# Antibody Fv variants against an Actinomadura madurae acetyltransferase

The target is an acetyltransferase (GNAT) family protein from Actinomadura madurae.

Target sequence: MSPASPHFCFVADADGGPVGFVTGMVGPIGLFENRAGRIEDLFVLPAHRRRGLATELVDAAVAELGRRGVVVYNVEVPHDWRAGLAFWRRRRHWKQDAVVFSRYD

Starting Fv, numbered sequentially along each chain: VH: QVQLVQSGAEVKKPGSSVKVSCKASGGTSDNYILSWVRQAPGQGLEWMGRILVSKDLTNYAQKFQGRVTITADKSTSTAYMELSSLRSEDTAVYYCARQDLSDKRVYELPMIVVWGQGTAVTVSS VL: DIQMTQSPSSLSASVGDRVTITCRASQSVHVFLSWYQQKPGKAPKLLIYAASTLQSGVPSRFSGSGSGTDFTLTITSLQPEDFATYYCQQYFTKVYTFGQGTKVEIK

Modelled complex:
């Protein structure tokens, strides 16, 4: 049996077909070593949006990160993704904490 | 835990039909997908269709639409694939494959796919 | 139906080599892609699902990446038991599709 993966994936299903997902991981982020959690991807098919699936997926991911004992929960939201920013800004326990600058070579 | 045992090898003539069975043991739920996949000698895997057993919902690959029928009998935990109007190019090993689903709308499971042992079907004159 | 195209169709490599296999979908399948390994005379074995999630019991030298239309399976240090044919499969739609396969031969 392999060691537990630092990654996870939750799926929203409709009649045996995926309609949404969330991925995340536990890993070192700055001074938190392996006690930091990150939600990496969150997606719901357009036809299935506004039915609470994104909230259910995030709640599952947060619960899993909590079960893994993280002390900080992060998500990175692209600055030009308006719907994603609106979604995360509405969540009471999440605050915009930092800005990421990227360099591509 | 779930094991899939398929019916035995078959030799068929062109124009006839074949019905292959796939019996499950060890399962506790009817909330699963059962797919049929074939593989001609020396060739790749070819997905044929599936059934969502709990809802009796089927989906077929376009290539087999009209020739394949997938059914399931919950009382015997057995699924069936029937392929009609057989031709020599239908000679292949036919596999069943099972993927269990959760009753929850959102879930995390290890994706577990169980395969049957395969059923050789030979179509010859 | 969504077409899945693998590259290369076959390759030869030595034990210890890094092997990369690609899979391209004719339309986005998001992360709903799996990788299978098949040895002669055996049923396929699931290696990776959700594009990058390793199935339990699969060695860590296997990894998957990608989303949308372009996906990669990597074996970081090829072992003798890795001689096999590898298939990608999309399961975004309810009509699943396999790639044509990539045969990996050990030199």
């Amino acid at each position: 049996m392999s060691p537990a993966s630092p990654h996870f994936c939750f799926v929203a299903d409709a009649d045996g077909g995926p309609v949404g997902f969330v991925t995340g991981m536990v890993g070192p982020i700055g001074l938190f070593e392996n006690r930091a959690g990150r939600i990496e991807d969150l997606f719901v098919l357009p036809a299935h949006r506004r039915r609470g699936l994104a909230t259910e997926l995030v709640d599952a991911a947060v619960a899993e990160l909590g079960r893994r004992g993280v002390v900080v929960y992060n998500v990175e939201v692209p600055h030009d993704w308006r719907a994603g920013l609106a979604f995360w800004r509405r969540r009471r326990h999440w605050k915009q904490d930092a800005v990421v600058f990227s360099r591509y070579d | 835990q779930v094991q899939l045992v398929q019916s035995g090898a078959e030799v068929k003539k062109p124009g006839s039909s074949v019905k292959v069975s796939c019996k499950a043991s060890g399962g506790t739920s009817d909330n699963y997908i059962l797919s049929w996949v074939r593989q001609a000698p020396g060739q790749g895997l070819e997905w044929m269709g599936r059934i969502l057993v709990s809802k009796d919902l089927t989906n077929y690959a376009q290539k087999f639409q009209g020739r394949v029928t997938i059914t399931a009998d919950k009382s015997t935990s057995t699924a069936y694939m029937e392929l009609s109007s057989l031709r020599s190019e239908d000679t292949a090993v036919y596999y069943c494959a099972r993927q269990d689903l959760s009753d929850k709308r959102v879930y995390e499971l290890p994706m577990i796919v169980v395969w049957g042992q395969g059923t050789a079907v030979t179509v010859s004159s | 139906d969504i077409q899945m195209t693998q590259s290369p169709s076959s390759l030869s490599a030595s034990v210890g080599d890094r092997v990369t296999i690609t899979c391209r979908a004719s339309q986005s399948v998001h992360v709903f892609l799996s990788w299978y390994q098949q040895k002669p005379g055996k049923a396929p074995k699931l290696l990776i699902y959700a594009a990058s999630t390793l199935q339990s019991g699969v060695p860590s030298r296997f990894s998957g990446s990608g989303s949308g239309t372009d996906f990669t399976l990597t074996i970081t240090s090829l072992q003798p038991e890795d001689f096999a044919t590898y298939y990608c499969q999309q399961y975004f739609t309810k009509v699943y599709t396999f790639g044509q396969g990539t045969k990996v031969e050990i030199k």

All structures and binding outcomes here are computed predictions, not measurements.

## Step 1: VH Y107K

VH Y107K is likely, relative to the starting design, detrimental to binding the target. In CDR-H3, Tyr107 forms a backbone hydrogen bond with target Val11 and packs against target Asp13. Lysine keeps the backbone bond but loses the packing and forms no salt bridge, suggesting that a ring suits this site better than a flexible cation.

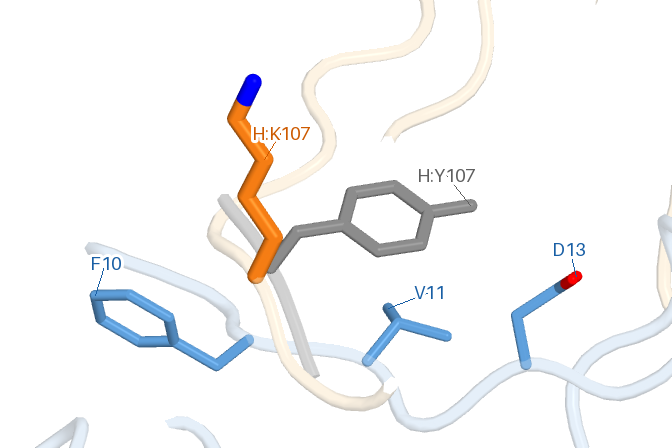
VH Y107K near target Phe10, Val11 and Asp13, with the old side chain gray, the new one orange and target residues blue. In every panel, a dashed line is a polar contact in that particular model; only those that persist from model to model count as bonds in the text.

## Step 2: VL F32Q

For binding to the target, VL F32Q is predicted to be strongly detrimental. Phe32 in CDR-L1 rests against target Pro18 and Phe21, a nonpolar patch that a polar amide probably covers poorly. The variant has no reliably modelled binding position.

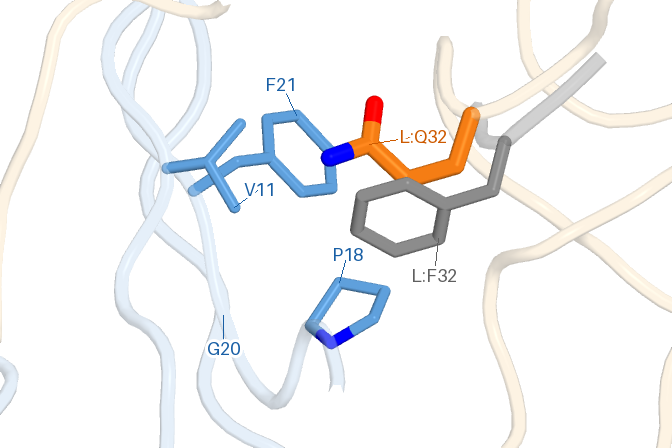
VL F32Q beside target Val11, Pro18, Gly20 and Phe21.

## Step 3: VL F32Y

VL F32Y is expected to weaken the complex greatly. Tyrosine retains the ring that meets target Pro18 and Phe21, yet its placement is uncertain. The added hydroxyl may be too bulky or too polar for the site.

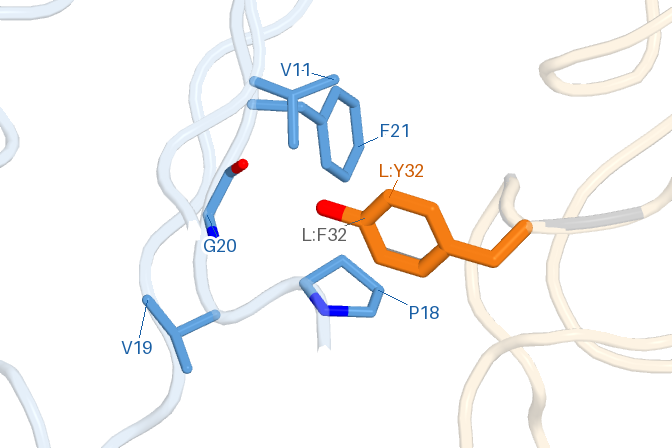
VL F32Y, overlaid on the earlier pose, with target Val11, Pro18, Val19, Gly20 and Phe21.

## Step 4: VH V106R

Engineered into the running best, VH V106R sharply loosens predicted binding. Val106 in CDR-H3 nestles against target Ala12, Glu56 and Leu57, where a strand meets a helix. Arginine yields no dependable complex despite the nearby glutamate, probably because the space suits a compact, nonpolar side chain.

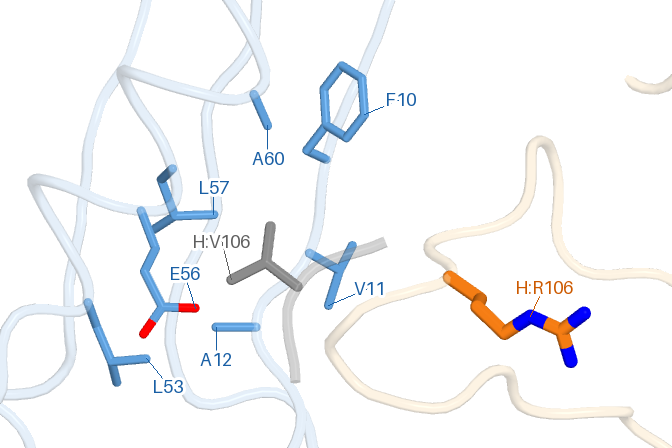
VH V106R, overlaid on the earlier pose, among target Phe10, Val11, Ala12, Leu53, Glu56, Leu57 and Ala60.

## Step 5: VH L101D

VH L101D is likely, relative to the running best, highly detrimental to binding. Leu101 in CDR-H3 only grazes target Asp13 and Gly16, yet the variant cannot be placed with confidence. Aspartate may repel target Asp13 or disturb the shape of CDR-H3.

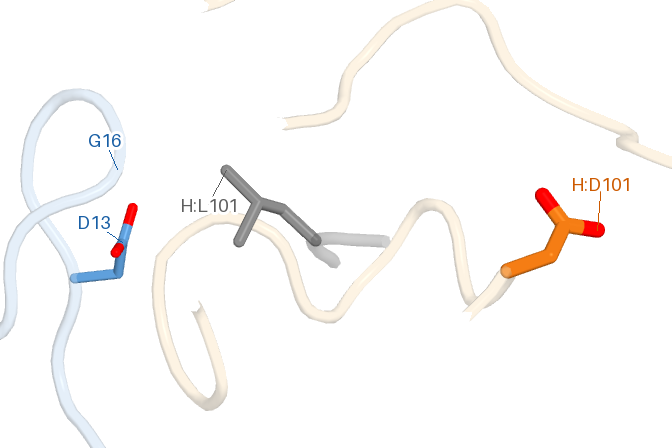
VH L101D, overlaid on the earlier pose, near target Asp13 and Gly16.

## Step 6: VH L52I/Y107L

For binding to the target, VH L52I/Y107L is predicted to be very detrimental. Leu52 in CDR-H2 lies against target Asp15, while Tyr107 engages target Val11 and Asp13. Shifting the branch point at one site and removing the ring at the other leaves no trustworthy pose. Either change could be responsible.

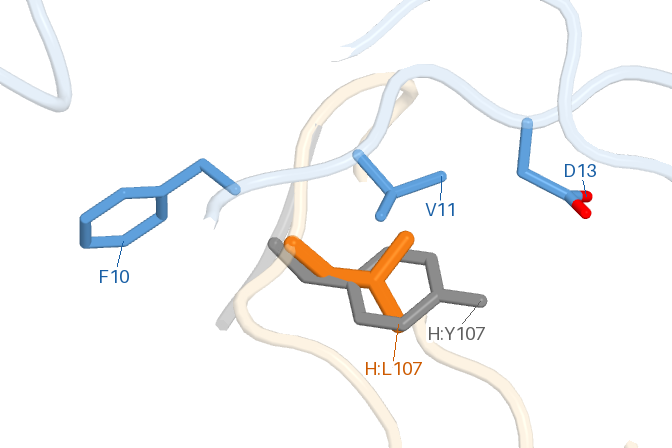
VH Y107L near target Phe10, Val11 and Asp13.

## Step 7: VH Y107H

VH Y107H is expected to leave the strength of the complex about unchanged. Histidine keeps the backbone bond to target Val11, packs against that residue and hydrogen-bonds to target Asp13. VH Val106 also gains contact with target Phe10. Another polar ring thus appears acceptable, but without a clear gain Tyr107 stays.

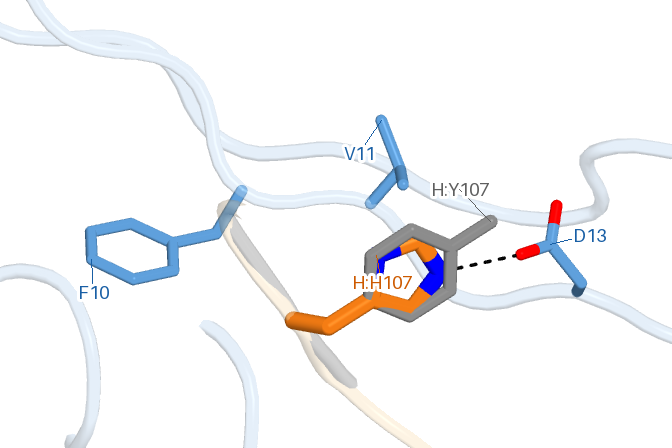
VH Y107H near target Phe10, Val11 and Asp13.

## Step 8: VH R105V

Engineered into the running best, VH R105V loosens modelled binding. Arg105 in CDR-H3 forms a salt bridge with target Glu56, lies against target Leu53 and hydrogen-bonds to the backbone of target Asp13 and Arg51. Valine trades all of this for packing on target Ala12, presumably lacking the necessary reach and charge. VL His30 and Val31 also lose contact with target Phe43 and Phe21, respectively.

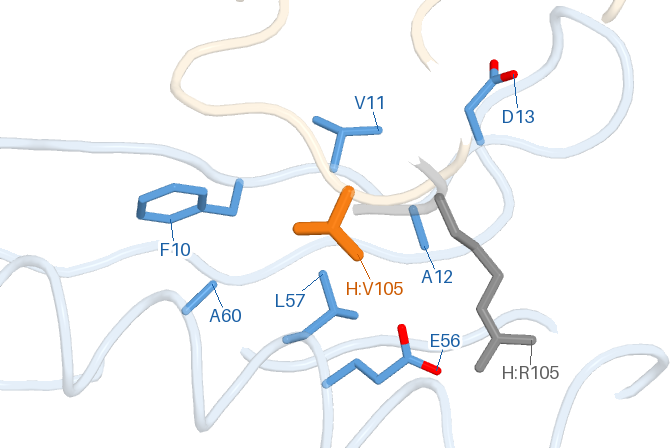
VH R105V with target Phe10, Val11, Ala12, Asp13, Glu56, Leu57 and Ala60.

## Step 9: VL S52K

VL S52K is likely, relative to the running best, beneficial for binding. Ser52 in CDR-L2 has no consistent target contact, whereas the longer lysine reaches target His7. Its positive charge may also suit the nearby target Glu40. The change is carried forward.

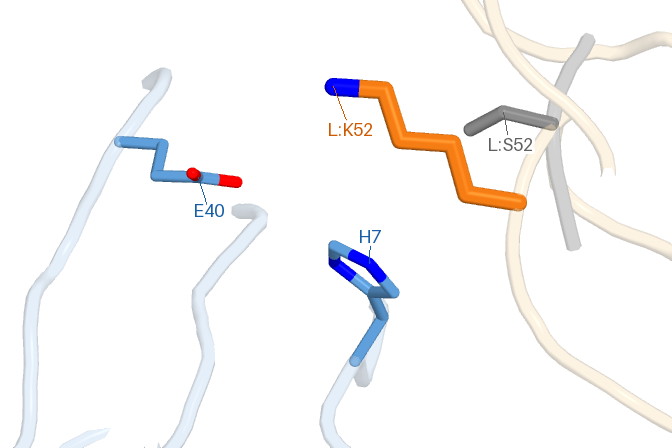
VL S52K near target His7 and Glu40.

## Step 10: VL S56I

For binding to the target, VL S56I is predicted to be neutral. This CDR-L2 position lies near the target's N-terminus, but neither serine nor isoleucine engages it consistently. The added nonpolar surface apparently finds no partner, and Ser56 stays.

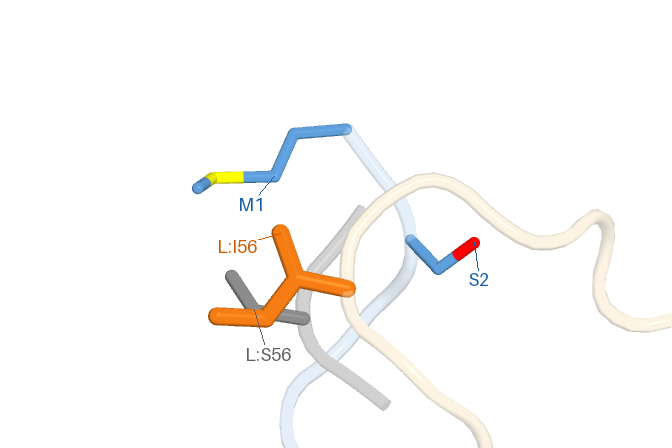
VL S56I near target Met1 and Ser2.

## Step 11: VL Y96L

VL Y96L is expected to leave the complex about as stable as before. Tyr96 in CDR-L3 merely brushes target Gly16, and leucine makes no lasting contact. That marginal touch seems to contribute little, and the change is not adopted.

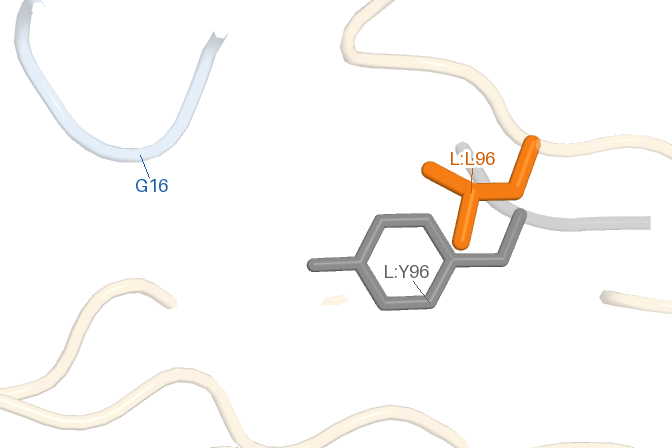
VL Y96L near target Gly16.

## Step 12: VH D30S/Q99R

Engineered into the running best, VH D30S/Q99R tightens predicted binding. Neither position 30 in CDR-H1 nor position 99 in CDR-H3 holds a target contact before or after, so contacts do not explain the gain. Removing an acid and adding a base may complement the acidic residues at the target site, or alter loop shape. Both changes are carried forward, their separate contributions unknown.

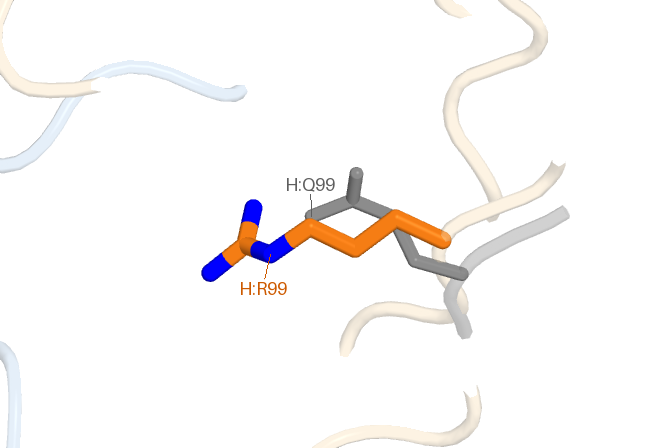
VH Q99R, with no target residue close enough to be drawn.

## Step 13: VH I33V/Y107E

VH I33V/Y107E is likely, relative to the running best, severely detrimental to binding. In CDR-H1, the shorter Val33 only skims target Gly16, against which isoleucine packs. Glu107 keeps the backbone bond to target Val11 but loses tyrosine's packing on target Val11 and Asp13 and its hydrogen bond to the latter. VL Thr53 also loses contact with target His7. Repulsion between Glu107 and target Asp13 is plausible, although neither change is isolated.

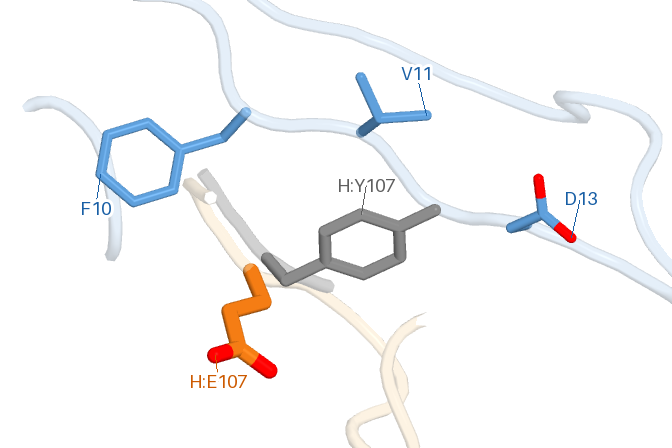
VH Y107E near target Phe10, Val11 and Asp13.

## Step 14: VH E108L

For binding to the target, VH E108L is computed to be neutral. Glu108 in CDR-H3 packs against target Phe10 but sits close to the like-charged target Glu64. Leucine keeps the packing and removes the charge, while VL Phe92 gains contact with target Pro18. The repulsion apparently costs little, and Glu108 stays.

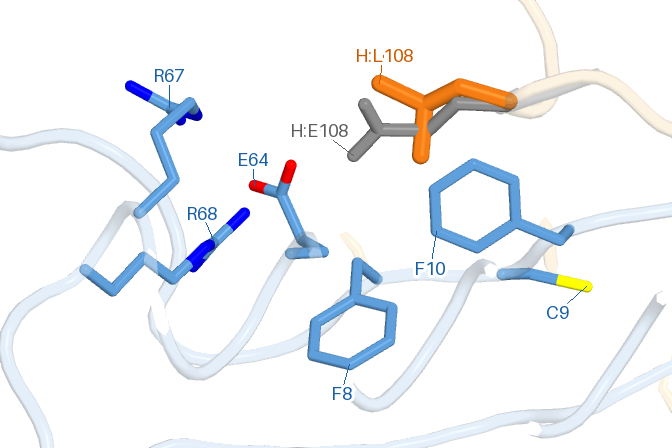
VH E108L with target Phe8, Cys9, Phe10, Glu64, Arg67 and Arg68.

## Step 15: VH R105V/VL F32V

VH R105V/VL F32V is expected to weaken the complex greatly. VH Val105 keeps the backbone bond to target Asp13 but loses the salt bridge to target Glu56 and the packing on target Leu53 and Glu56. VL Val32 only grazes target Pro18 and Phe21, whereas phenylalanine covers both, along with target Val11. VH R105V alone is less damaging in step 8, so both changes may contribute, although the backgrounds differ.

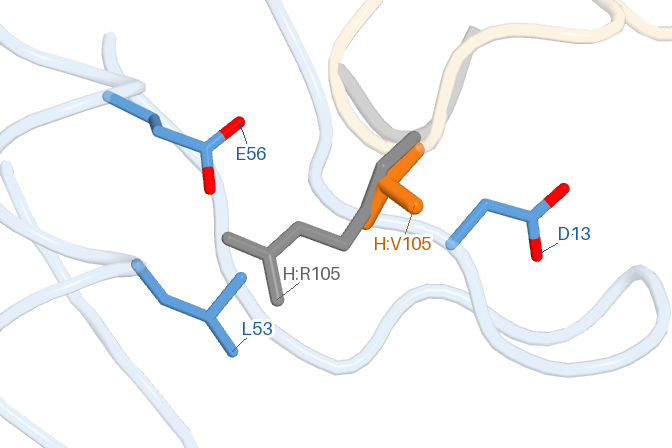
VH R105V near target Asp13, Leu53 and Glu56.

## Step 16: VH M111R

Engineered into the running best, VH M111R tightens modelled binding. Neither methionine nor arginine at this CDR-H3 position contacts the target consistently, so the effect is presumably indirect, perhaps through charge or support of the loop. The change is carried forward.

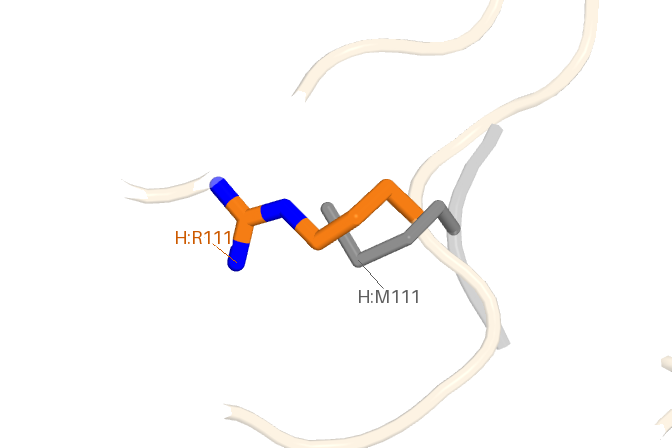
VH M111R, with no target residue close enough to be drawn.

## Step 17: VH E108L

VH E108L is likely neutral for binding relative to the running best, which now includes VH Arg111. Leucine again preserves packing on target Phe10 and removes the like charge near target Glu64, but here VH Tyr107 loses its hydrogen bond to target Asp13. Glu108 is retained.

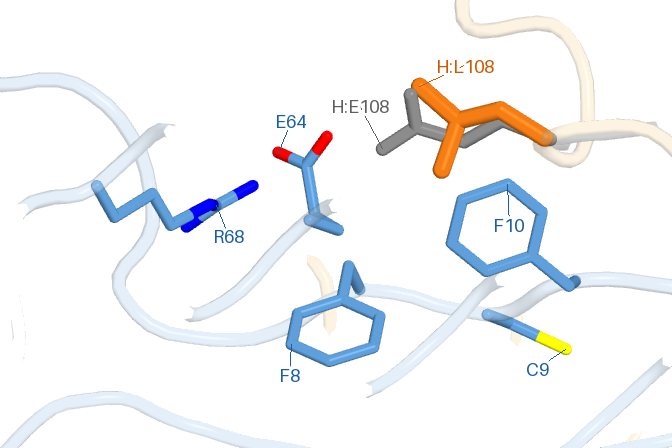
VH E108L with target Phe8, Cys9, Phe10, Glu64 and Arg68.

## Final design and what the predictions favor

The best design carries VH D30S/Q99R/M111R and VL S52K. It is predicted to bind far better than the starting Fv, with a confidently modelled interface.

Final sequence: VH: QVQLVQSGAEVKKPGSSVKVSCKASGGTSSNYILSWVRQAPGQGLEWMGRILVSKDLTNYAQKFQGRVTITADKSTSTAYMELSSLRSEDTAVYYCARRDLSDKRVYELPRIVVWGQGTAVTVSS VL: DIQMTQSPSSLSASVGDRVTITCRASQSVHVFLSWYQQKPGKAPKLLIYAAKTLQSGVPSRFSGSGSGTDFTLTITSLQPEDFATYYCQQYFTKVYTFGQGTKVEIK

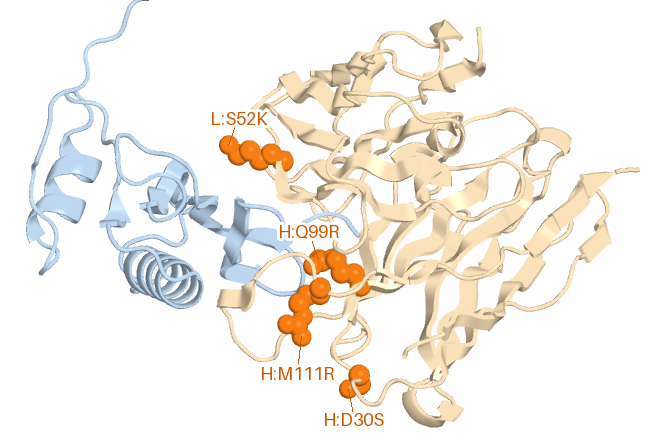
The final complex, with the target pale blue, the Fv pale orange and side chains that differ from the start as orange spheres.

The predictions favor a CDR-H3 that runs along the target's strand, with VH Arg105, Tyr107 and Leu109 forming backbone hydrogen bonds to target Asp13, Val11 and Cys9. VH position 105 calls for a long, basic side chain that reaches target Glu56, position 106 for a compact nonpolar one, and position 107 for a polar ring, either tyrosine or histidine. VH position 108 accepts glutamate or leucine against target Phe10. In CDR-H2, VH Arg50, Leu52, Lys55 and Leu57 surround target Asp15, although none is tested individually.

In VL, the predictions favor phenylalanine at position 32 against target Val11, Pro18 and Phe21, where even tyrosine fares poorly. They also favor lysine at position 52, which in the final model contacts target His7 and forms a salt bridge with target Glu40.

Every predicted gain makes the Fv more positive, at sites that previously had no consistent target contact. Placement matters, however, since arginine at VH 106 and lysine at VH 107 both lower predicted binding. Those substitutions are best avoided, as are an acid at VH 101, shortening VH Arg105 and replacing VL Phe32.